Biochemist: The target is a DUF3303 domain-containing protein from the Terrabacteria group, and the binder is a nanobody.

Target sequence: MVKATILVPVKDNDGRPFEWEAWQELQQRLLQFGGYTDGGLVAGAWESEGRVYQDENRQFIIALSSWRDVPRFLDLAEWVRVRFRQEAVYIEIAGIPEILAG

Starting nanobody: QVQLVESGGGLVQPGGSLRLSCAASGSLSSMFLVGWYRQAPGEQRESVASMFANGSTVYADSVKGRFTISRDNAKNTVALQMNSLKPEDTAVYYCHAVRITNNFFRFYWGQGTQVTVSS

Computed backbone of the complex, before any changes:
């Protein structure tokens, strides 16, 4: 079992909430992994490639059956990136990233 | 930004073979994942083959044993060898790469190359 976490910003780049349809579509996709935990709202600041991201995010947690499901999870993450109009997506994949990154 | 450019698509008869190649403008050796996706008309884009930084691979069940992904870090290319092609393999094939920096994942896509398997 591989724990995977995705953070999704609650507001777009103009400070407006995403529509409820986007969240419904996300939840339906998350269910295709057999279920998810809604981790609720988290707030914080993140740094990537010289940029600081300061956002309130909604946390979702799923259990992947194995590392072989990581590409399918990344498909979900890319869908999130596009649907929520982000340049990059914050993801945590427990216990696998060091092995896979080499 | 990383640019990905596919080549090697075309028309082939069932049972035939094709080799797709993807050239990158940025280092593929630094990617978390490189791979190939395909999209048939009216369908969602689906993963075909993926390779992680450590060389581990994942294939879609529909292509296992017929397709082989490979990477040449010195030439900065990734390839897909497709054997025993079937009409169901007809699709636009996209080169794909994923970069990770401090848990932020960035996704790169090629423009796609058409593969048509027709008798």
């Amino acid at each position: 079992m591989v724990k995977a976490t995705i953070l999704v910003p609650v507001k777009d780049n103009d400070g407006r909430p995403f529509e409820w349809e986007a969240w419904q579509e996300l939840q339906q996709r998350l269910l295709q992994f057999g279920g998810y935990t809604d981790g609720g709202l988290v707030a914080g600041a993140w740094e990537s490639e010289g940029r600081v991201y300061q956002d309130e995010n909604r946390q979702f947690i799923i259990a992947l059956s194995s590392w072989r499901d990581v590409p399918r999870f990344l498909d979900l993450a890319e869908w999130v990136r596009v649907r929520f109009r982000q340049e990059a997506v914050y993801i945590e994949i427990a216990g696998i990233p060091e092995i896979l990154a080499g | 930004q990383v640019q990905l450019v596919e080549s090697g698509g075309g028309l082939v008869q069932p049972g035939g073979s094709l080799r797709l190649s993807c050239a990158a403008s940025g280092s593929l050796s630094s990617m978390f994942l490189v791979g190939w996706y395909r999209q048939a008309p009216g369908e969602q884009r689906e993963s075909v083959a993926s390779m992680f930084a450590n060389g581990s691979t994942v294939y879609a069940d529909s292509v296992k044993g017929r397709f082989t992904i490979s990477r040449d870090n010195a030439k900065n290319t990734v390839a897909l060898q497709m054997n025993s092609l079937k009409p169901e393999d007809t699709a636009v094939y996209y080169c794909h790469a994923v970069r990770i920096t401090n848990n932020f994942f960035r996704f790169y896509w090629g423009q796609g190359t058409q593969v048509t398997v027709s008798s």

Where is the site?

Structural biologist: It spans the target's helical face from Trp67 to Arg81, a strand from Val89 to Ile93, and the adjoining loops. Numbering is sequential along each chain, with no antibody scheme. Both structures and outcomes are computed: each ranking comes from a model's assessment of the interface rather than an assay.

Biochemist: The starting design is our reference until something outranks it. What about Phe52 to Asp in CDR2, with Arg99 to Tyr in CDR3?

Structural biologist: Phe52 rests against target Trp67, Val70, Pro71 and Leu100, while Arg99 grazes target Glu49. The pair ranks far worse, and the binder cannot be placed reliably. A charge on that hydrophobic patch is a plausible cause, though this trial cannot separate the mutations.

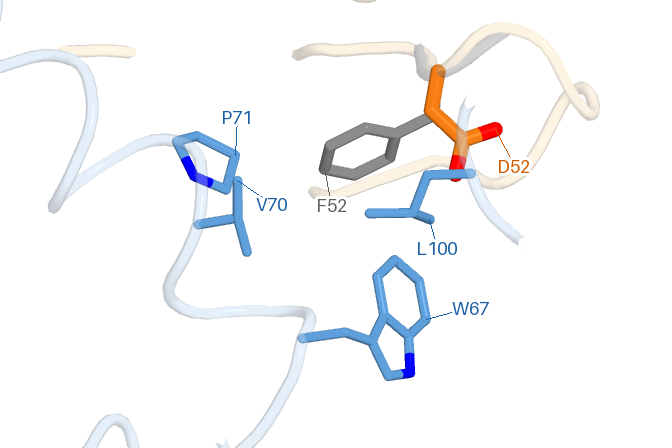
Phe52 to Asp is overlaid on the earlier pose, with the old side chain gray, the new one orange, and target Trp67, Val70, Pro71 and Leu100 blue. The close-ups each come from a single predicted structure, whose polar contacts are dashed; a bond that most other predictions lack is treated as absent in the text.

Biochemist: And Ala53 to Gln with Ser56 to Gly, both in CDR2?

Structural biologist: Ala53 makes a backbone hydrogen bond with target Leu100 and touches target Ala101; Ser56 meets target Trp67. This ranks better and becomes the reference. Gln53 lies against target Leu100, and Gly56 hardly reaches the tryptophan. Those contacts don't explain the gain or assign it to either mutation.

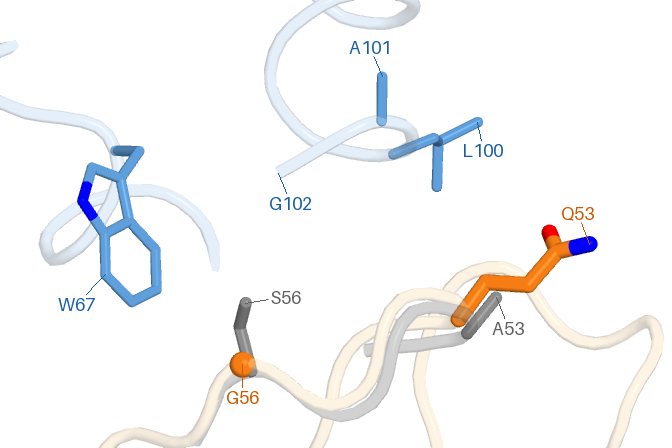
Ala53 to Gln and Ser56 to Gly appear with target Trp67, Leu100 and Ala101.

Biochemist: What does Phe107 to Arg do in CDR3?

Structural biologist: The ring covers Leu74, Ala77, Glu78 and Arg81 on the target helix. Arginine ranks far worse. It forms a salt bridge to target Asp75 and still touches target Glu78, but that apparently cannot replace broad aromatic packing.

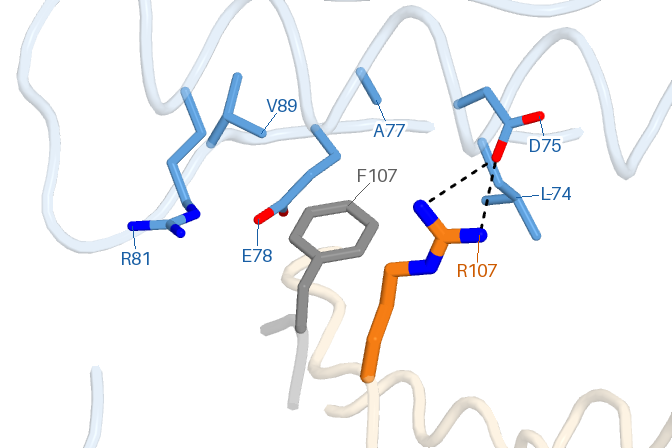
Phe107 to Arg is shown with target Leu74, Asp75, Ala77, Glu78 and Arg81.

Biochemist: How about Phe32 to Tyr in CDR1, with Gly56 to Tyr?

Structural biologist: Phe32 sits among target Val70, Leu74, Ile96 and Leu100, and Gly56 skims target Trp67. The ranking is far worse. Tyr32 meets target Val70, Leu74 and Ile93, and Tyr56 reaches target Trp67 and Arg68. However, binder Leu33, Ser50 and Phe52 all leave target Pro71, suggesting that the added bulk shifts the binder.

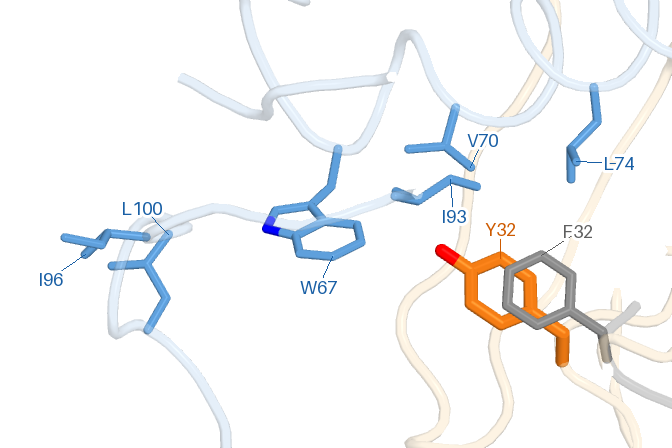
Phe32 to Tyr appears among target Val70, Leu74, Ile93, Ile96 and Leu100.

Biochemist: Suppose Phe32 to Tyr comes with Phe107 to Trp?

Structural biologist: Both original rings touch target Leu74 and its neighbours. This also ranks far worse. Tyr32 stays among hydrophobic residues, Trp107 lacks the contacts with target Ala77 and Arg81, and binder Trp109 loses its hydrogen bond to target Glu78. A buried hydroxyl, an oversized ring or both could be responsible.

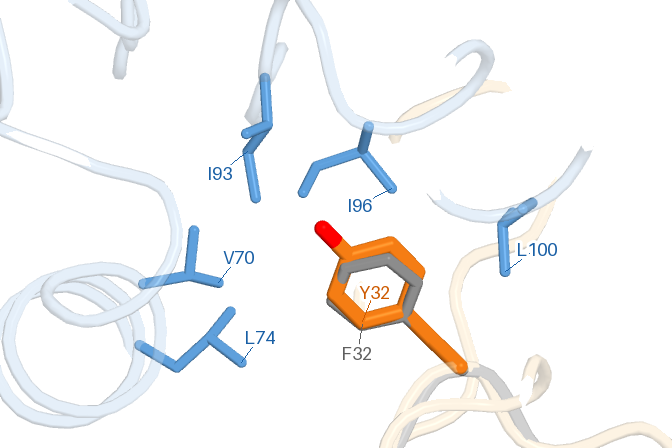
Phe32 to Tyr is drawn with target Val70, Leu74, Ile93 and Ile96.

Biochemist: What of Phe104 to Met and Phe105 to Leu, in CDR3?

Structural biologist: Phe104 contacts target Trp46, Ser48, Tyr53, Ala88 and Tyr90. Phe105 touches target Leu74 and Ile91 and pairs its backbone with target Val89. The variant ranks worse. Those contacts all persist, so perhaps flat rings fill the space more snugly than flexible aliphatic chains.

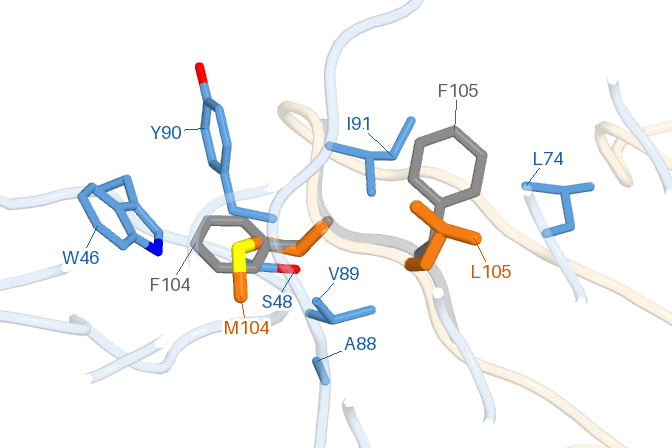
Phe104 to Met and Phe105 to Leu appear with target Trp46, Leu74, Tyr90 and Ile91.

Biochemist: And their neighbour, Arg106 to Tyr?

Structural biologist: Arg106 has a salt bridge to target Glu49, hydrogen bonds to target Ser48 and Tyr53, and contact with target Ala88. Tyrosine ranks better, giving a new reference. It keeps the bond to Ser48 and lies against target Glu49, Glu87 and Ala88. Ring packing seems to outweigh the lost charge pair.

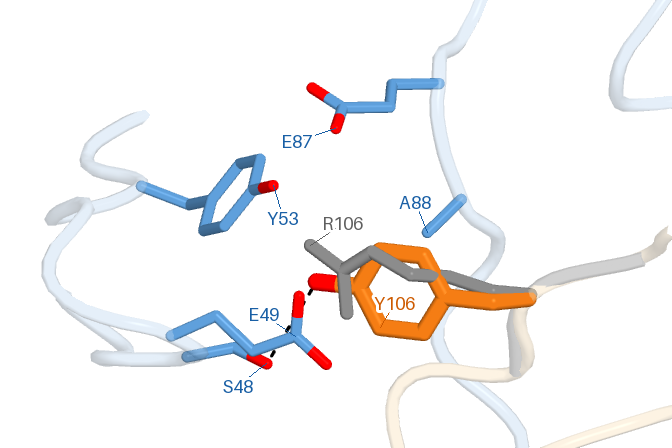
Arg106 to Tyr is shown beside target Ser48, Glu49, Tyr53, Glu87 and Ala88.

Biochemist: How does Val58 to Lys fare in CDR2?

Structural biologist: Val58 leans on target Arg68 and Pro71. With lysine, the design ranks far worse. Only the proline contact remains, and binder Ser50 loses its own contact there. A positive charge near the target's arginine is probably unfavorable.

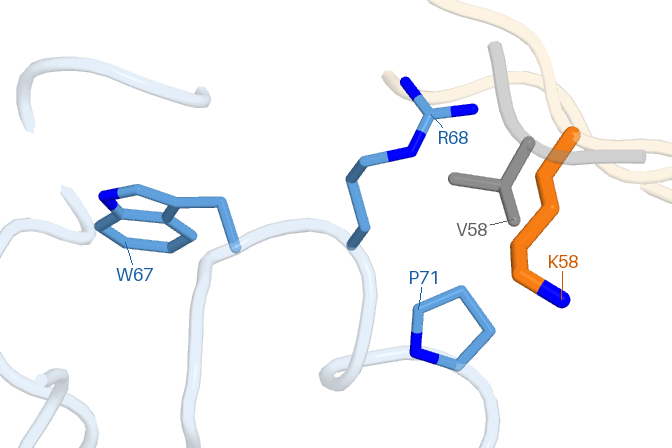
Val58 to Lys appears with target Trp67, Arg68 and Pro71.

Biochemist: And Asn54 to Gly in the same loop?

Structural biologist: Asn54 hydrogen bonds to the backbone of target Ile99 and touches target Gly102. The ranking is about level, so the reference stays. Gly54 makes a backbone bond with target Leu100 instead, which may compensate.

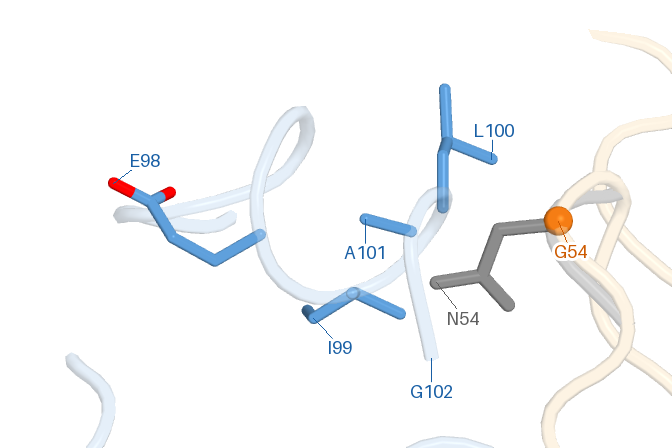
Asn54 to Gly is drawn beside target Ile99, Leu100 and Gly102.

Biochemist: What happens with Phe52 to Leu?

Structural biologist: In this reference, Phe52 contacts target Trp67, Val70, Pro71 and Ile99. Leucine ranks about the same, leaving the reference unchanged. It retains only target Ile99, while binder Leu33 gains target Leu74. The ring itself appears dispensable.

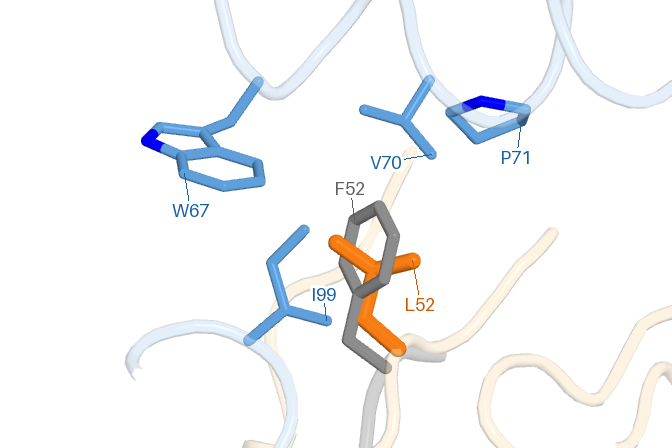
Phe52 to Leu appears with target Trp67, Val70, Pro71 and Ile99.

Biochemist: What about Arg99 to Tyr with Phe105 to Trp?

Structural biologist: Arg99 now forms a salt bridge with target Glu49, and Phe105 nestles among target Leu74, Ile91, Ile93 and Ile96. Together the mutations rank far worse. Trp105 keeps those partners and adds a hydrogen bond to target Ile91's backbone. Tyr99 has no stable contact, and binder Thr101 loses its bonds to target Ser48 and Glu49. Either mutation might be disturbing CDR3.

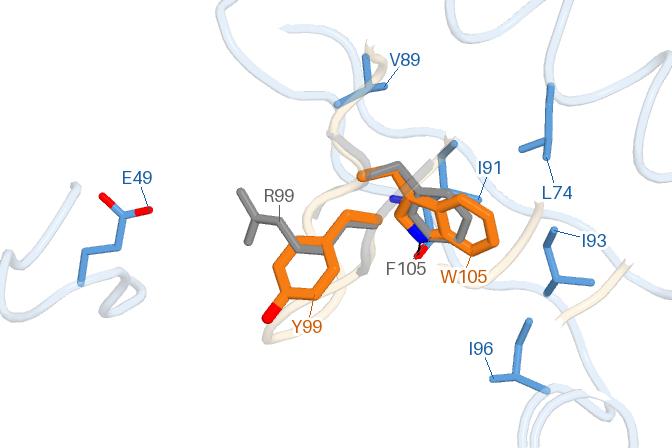
Phe105 to Trp and Arg99 to Tyr are shown with target Glu49, Leu74, Ile91 and Ile93.

Biochemist: And Phe32 to Asn, with Asn102 to Phe in CDR3?

Structural biologist: Phe32 touches target Val70, Leu74, Ile99 and Leu100, while Asn102 bonds to the backbone of target Glu47. The result ranks far worse. Asn32 keeps only target Leu100, and Phe102 just brushes target Tyr90. Lost hydrophobic packing is a likely cause, although neither mutation is isolated.

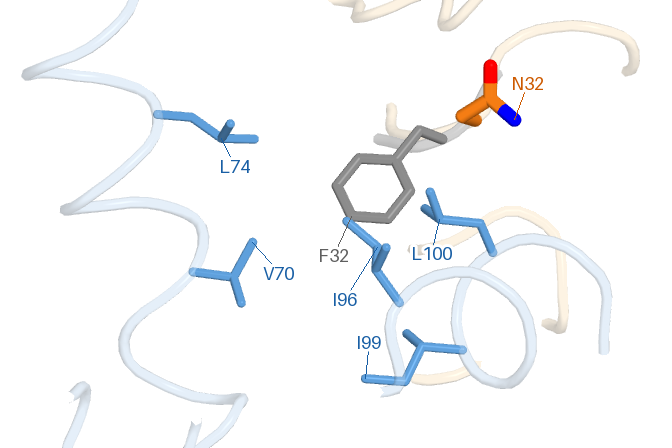
Phe32 to Asn appears among target Val70, Leu74, Ile99 and Leu100.

Biochemist: What does Phe104 to Tyr do?

Structural biologist: The original ring spans target Trp46, Ser48, Tyr53, Ala88 and Tyr90. The ranking hardly moves, and the reference keeps phenylalanine. Tyr104 holds just target Ala88 and Tyr90, suggesting that its other partners matter less.

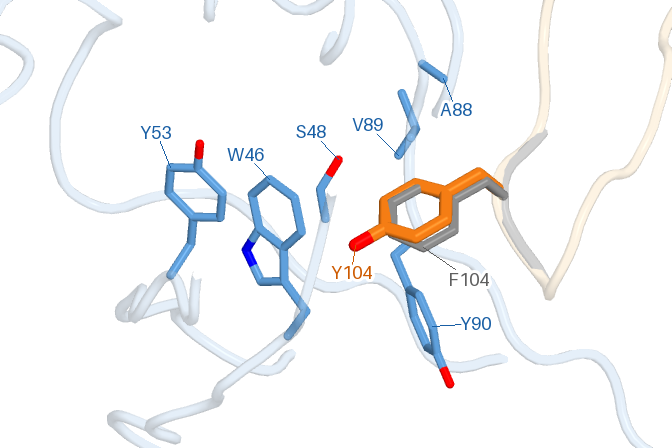
Phe104 to Tyr is drawn with target Trp46, Ser48, Tyr53, Ala88 and Tyr90.

Biochemist: How about Asn102 to Asp with Tyr106 to Phe?

Structural biologist: Asn102 bonds to target Glu47's backbone, and Tyr106 to target Ser48. This roughly ties with the reference and is not kept. Both bonds disappear, but Phe106 still lies against target Glu49 and Ala88, so neither bond seems essential.

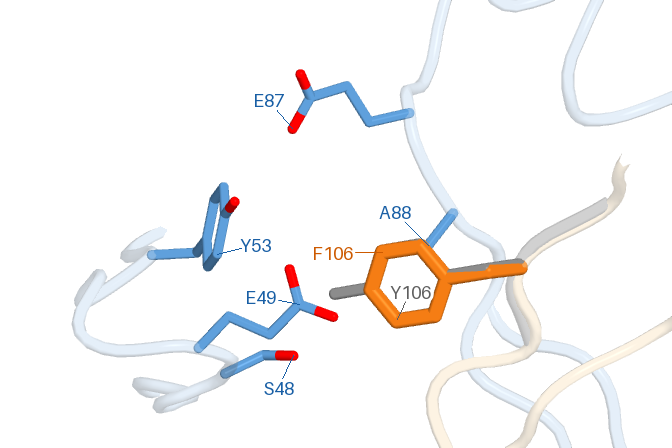
Tyr106 to Phe appears beside target Ser48, Glu49, Glu87 and Ala88.

Biochemist: And Phe52 to Leu with Ile100 to Asp in CDR3?

Structural biologist: Phe52 covers target Trp67, Val70, Pro71 and Ile99; Ile100 only grazes target Ile96. The pair ranks better and becomes the reference. Leu52 meets target Trp67 and Val70, binder Phe32 gains target Ile93, and Asp100 has no lasting target contact. Since Leu52 alone is neutral, Asp100 probably helps, by itself or in combination, but its contacts don't show how.

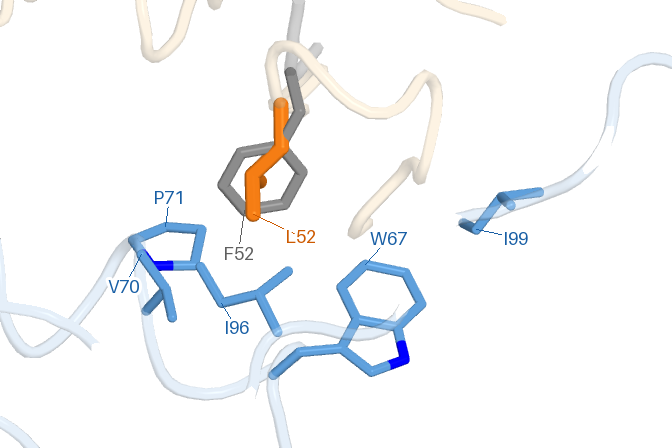
Phe52 to Leu is shown with target Trp67, Val70, Pro71, Ile96 and Ile99.

Biochemist: What about Tyr106 to Val?

Structural biologist: Here Tyr106 rests on target Ala88. Valine ranks worse. It scarcely reaches target Glu87 and Ala88, and is probably too short to cover that surface.

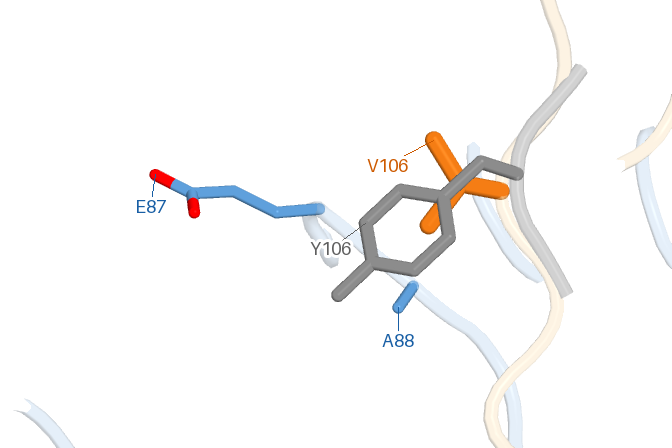
Tyr106 to Val appears with target Glu87 and Ala88.

Biochemist: And Ser50 to Gln in CDR2?

Structural biologist: Ser50 touches target Pro71. The ranking is essentially unchanged, so serine stays. Gln50 preserves that contact, and binder His96 gains a hydrogen bond to target Glu78. There appears to be room for a longer side chain, without clear benefit.

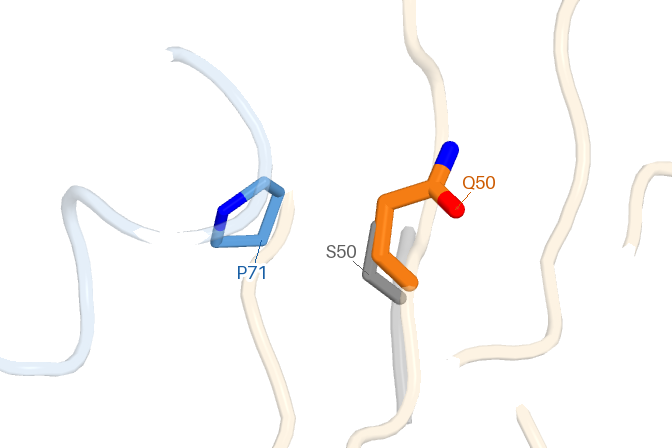
Ser50 to Gln is drawn beside target Pro71.

Biochemist: Which design is best overall?

Structural biologist: The one carrying Phe52 to Leu, Ala53 to Gln, Ser56 to Gly, Ile100 to Asp and Arg106 to Tyr. It ranks far better than the start, and its interface is predicted with confidence.

Final sequence: QVQLVESGGGLVQPGGSLRLSCAASGSLSSMFLVGWYRQAPGEQRESVASMLQNGGTVYADSVKGRFTISRDNAKNTVALQMNSLKPEDTAVYYCHAVRDTNNFFYFYWGQGTQVTVSS

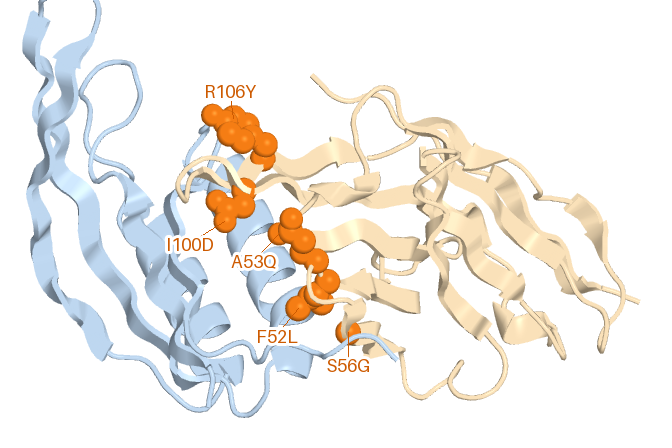
The whole complex shows the target in pale blue and the binder in pale orange, with side chains that differ from the start as orange spheres.

Biochemist: So what does this target want from a binder?

Structural biologist: The predictions favor phenylalanines at binder positions 32, 105 and 107, gathered around target Leu74. Binder Asn103 and Phe105 pair their backbones with the target strand, while framework Tyr37 and Trp109 hydrogen bond to target Asp75 and Glu78, though no trial changes Asn103 or those framework residues.

Around that core, they favor a ring at binder 104 against target Tyr90, a ring at binder 106 over target Ala88, leucine or phenylalanine at binder 52, and valine at binder 58. Binder Gln53 with Gly56, and Asp100 with Leu52, are supported as pairs.

They argue against lysine at binder 58, arginine at 107 and valine at 106. With less certainty, because the mutations come in pairs, they also disfavor polar groups at 32, aspartate at 52, tyrosine at 56 or 99, and tryptophan at 105 or 107. Overall, well-fitted hydrophobic packing appears to count for more here than an added salt bridge or hydrogen bond.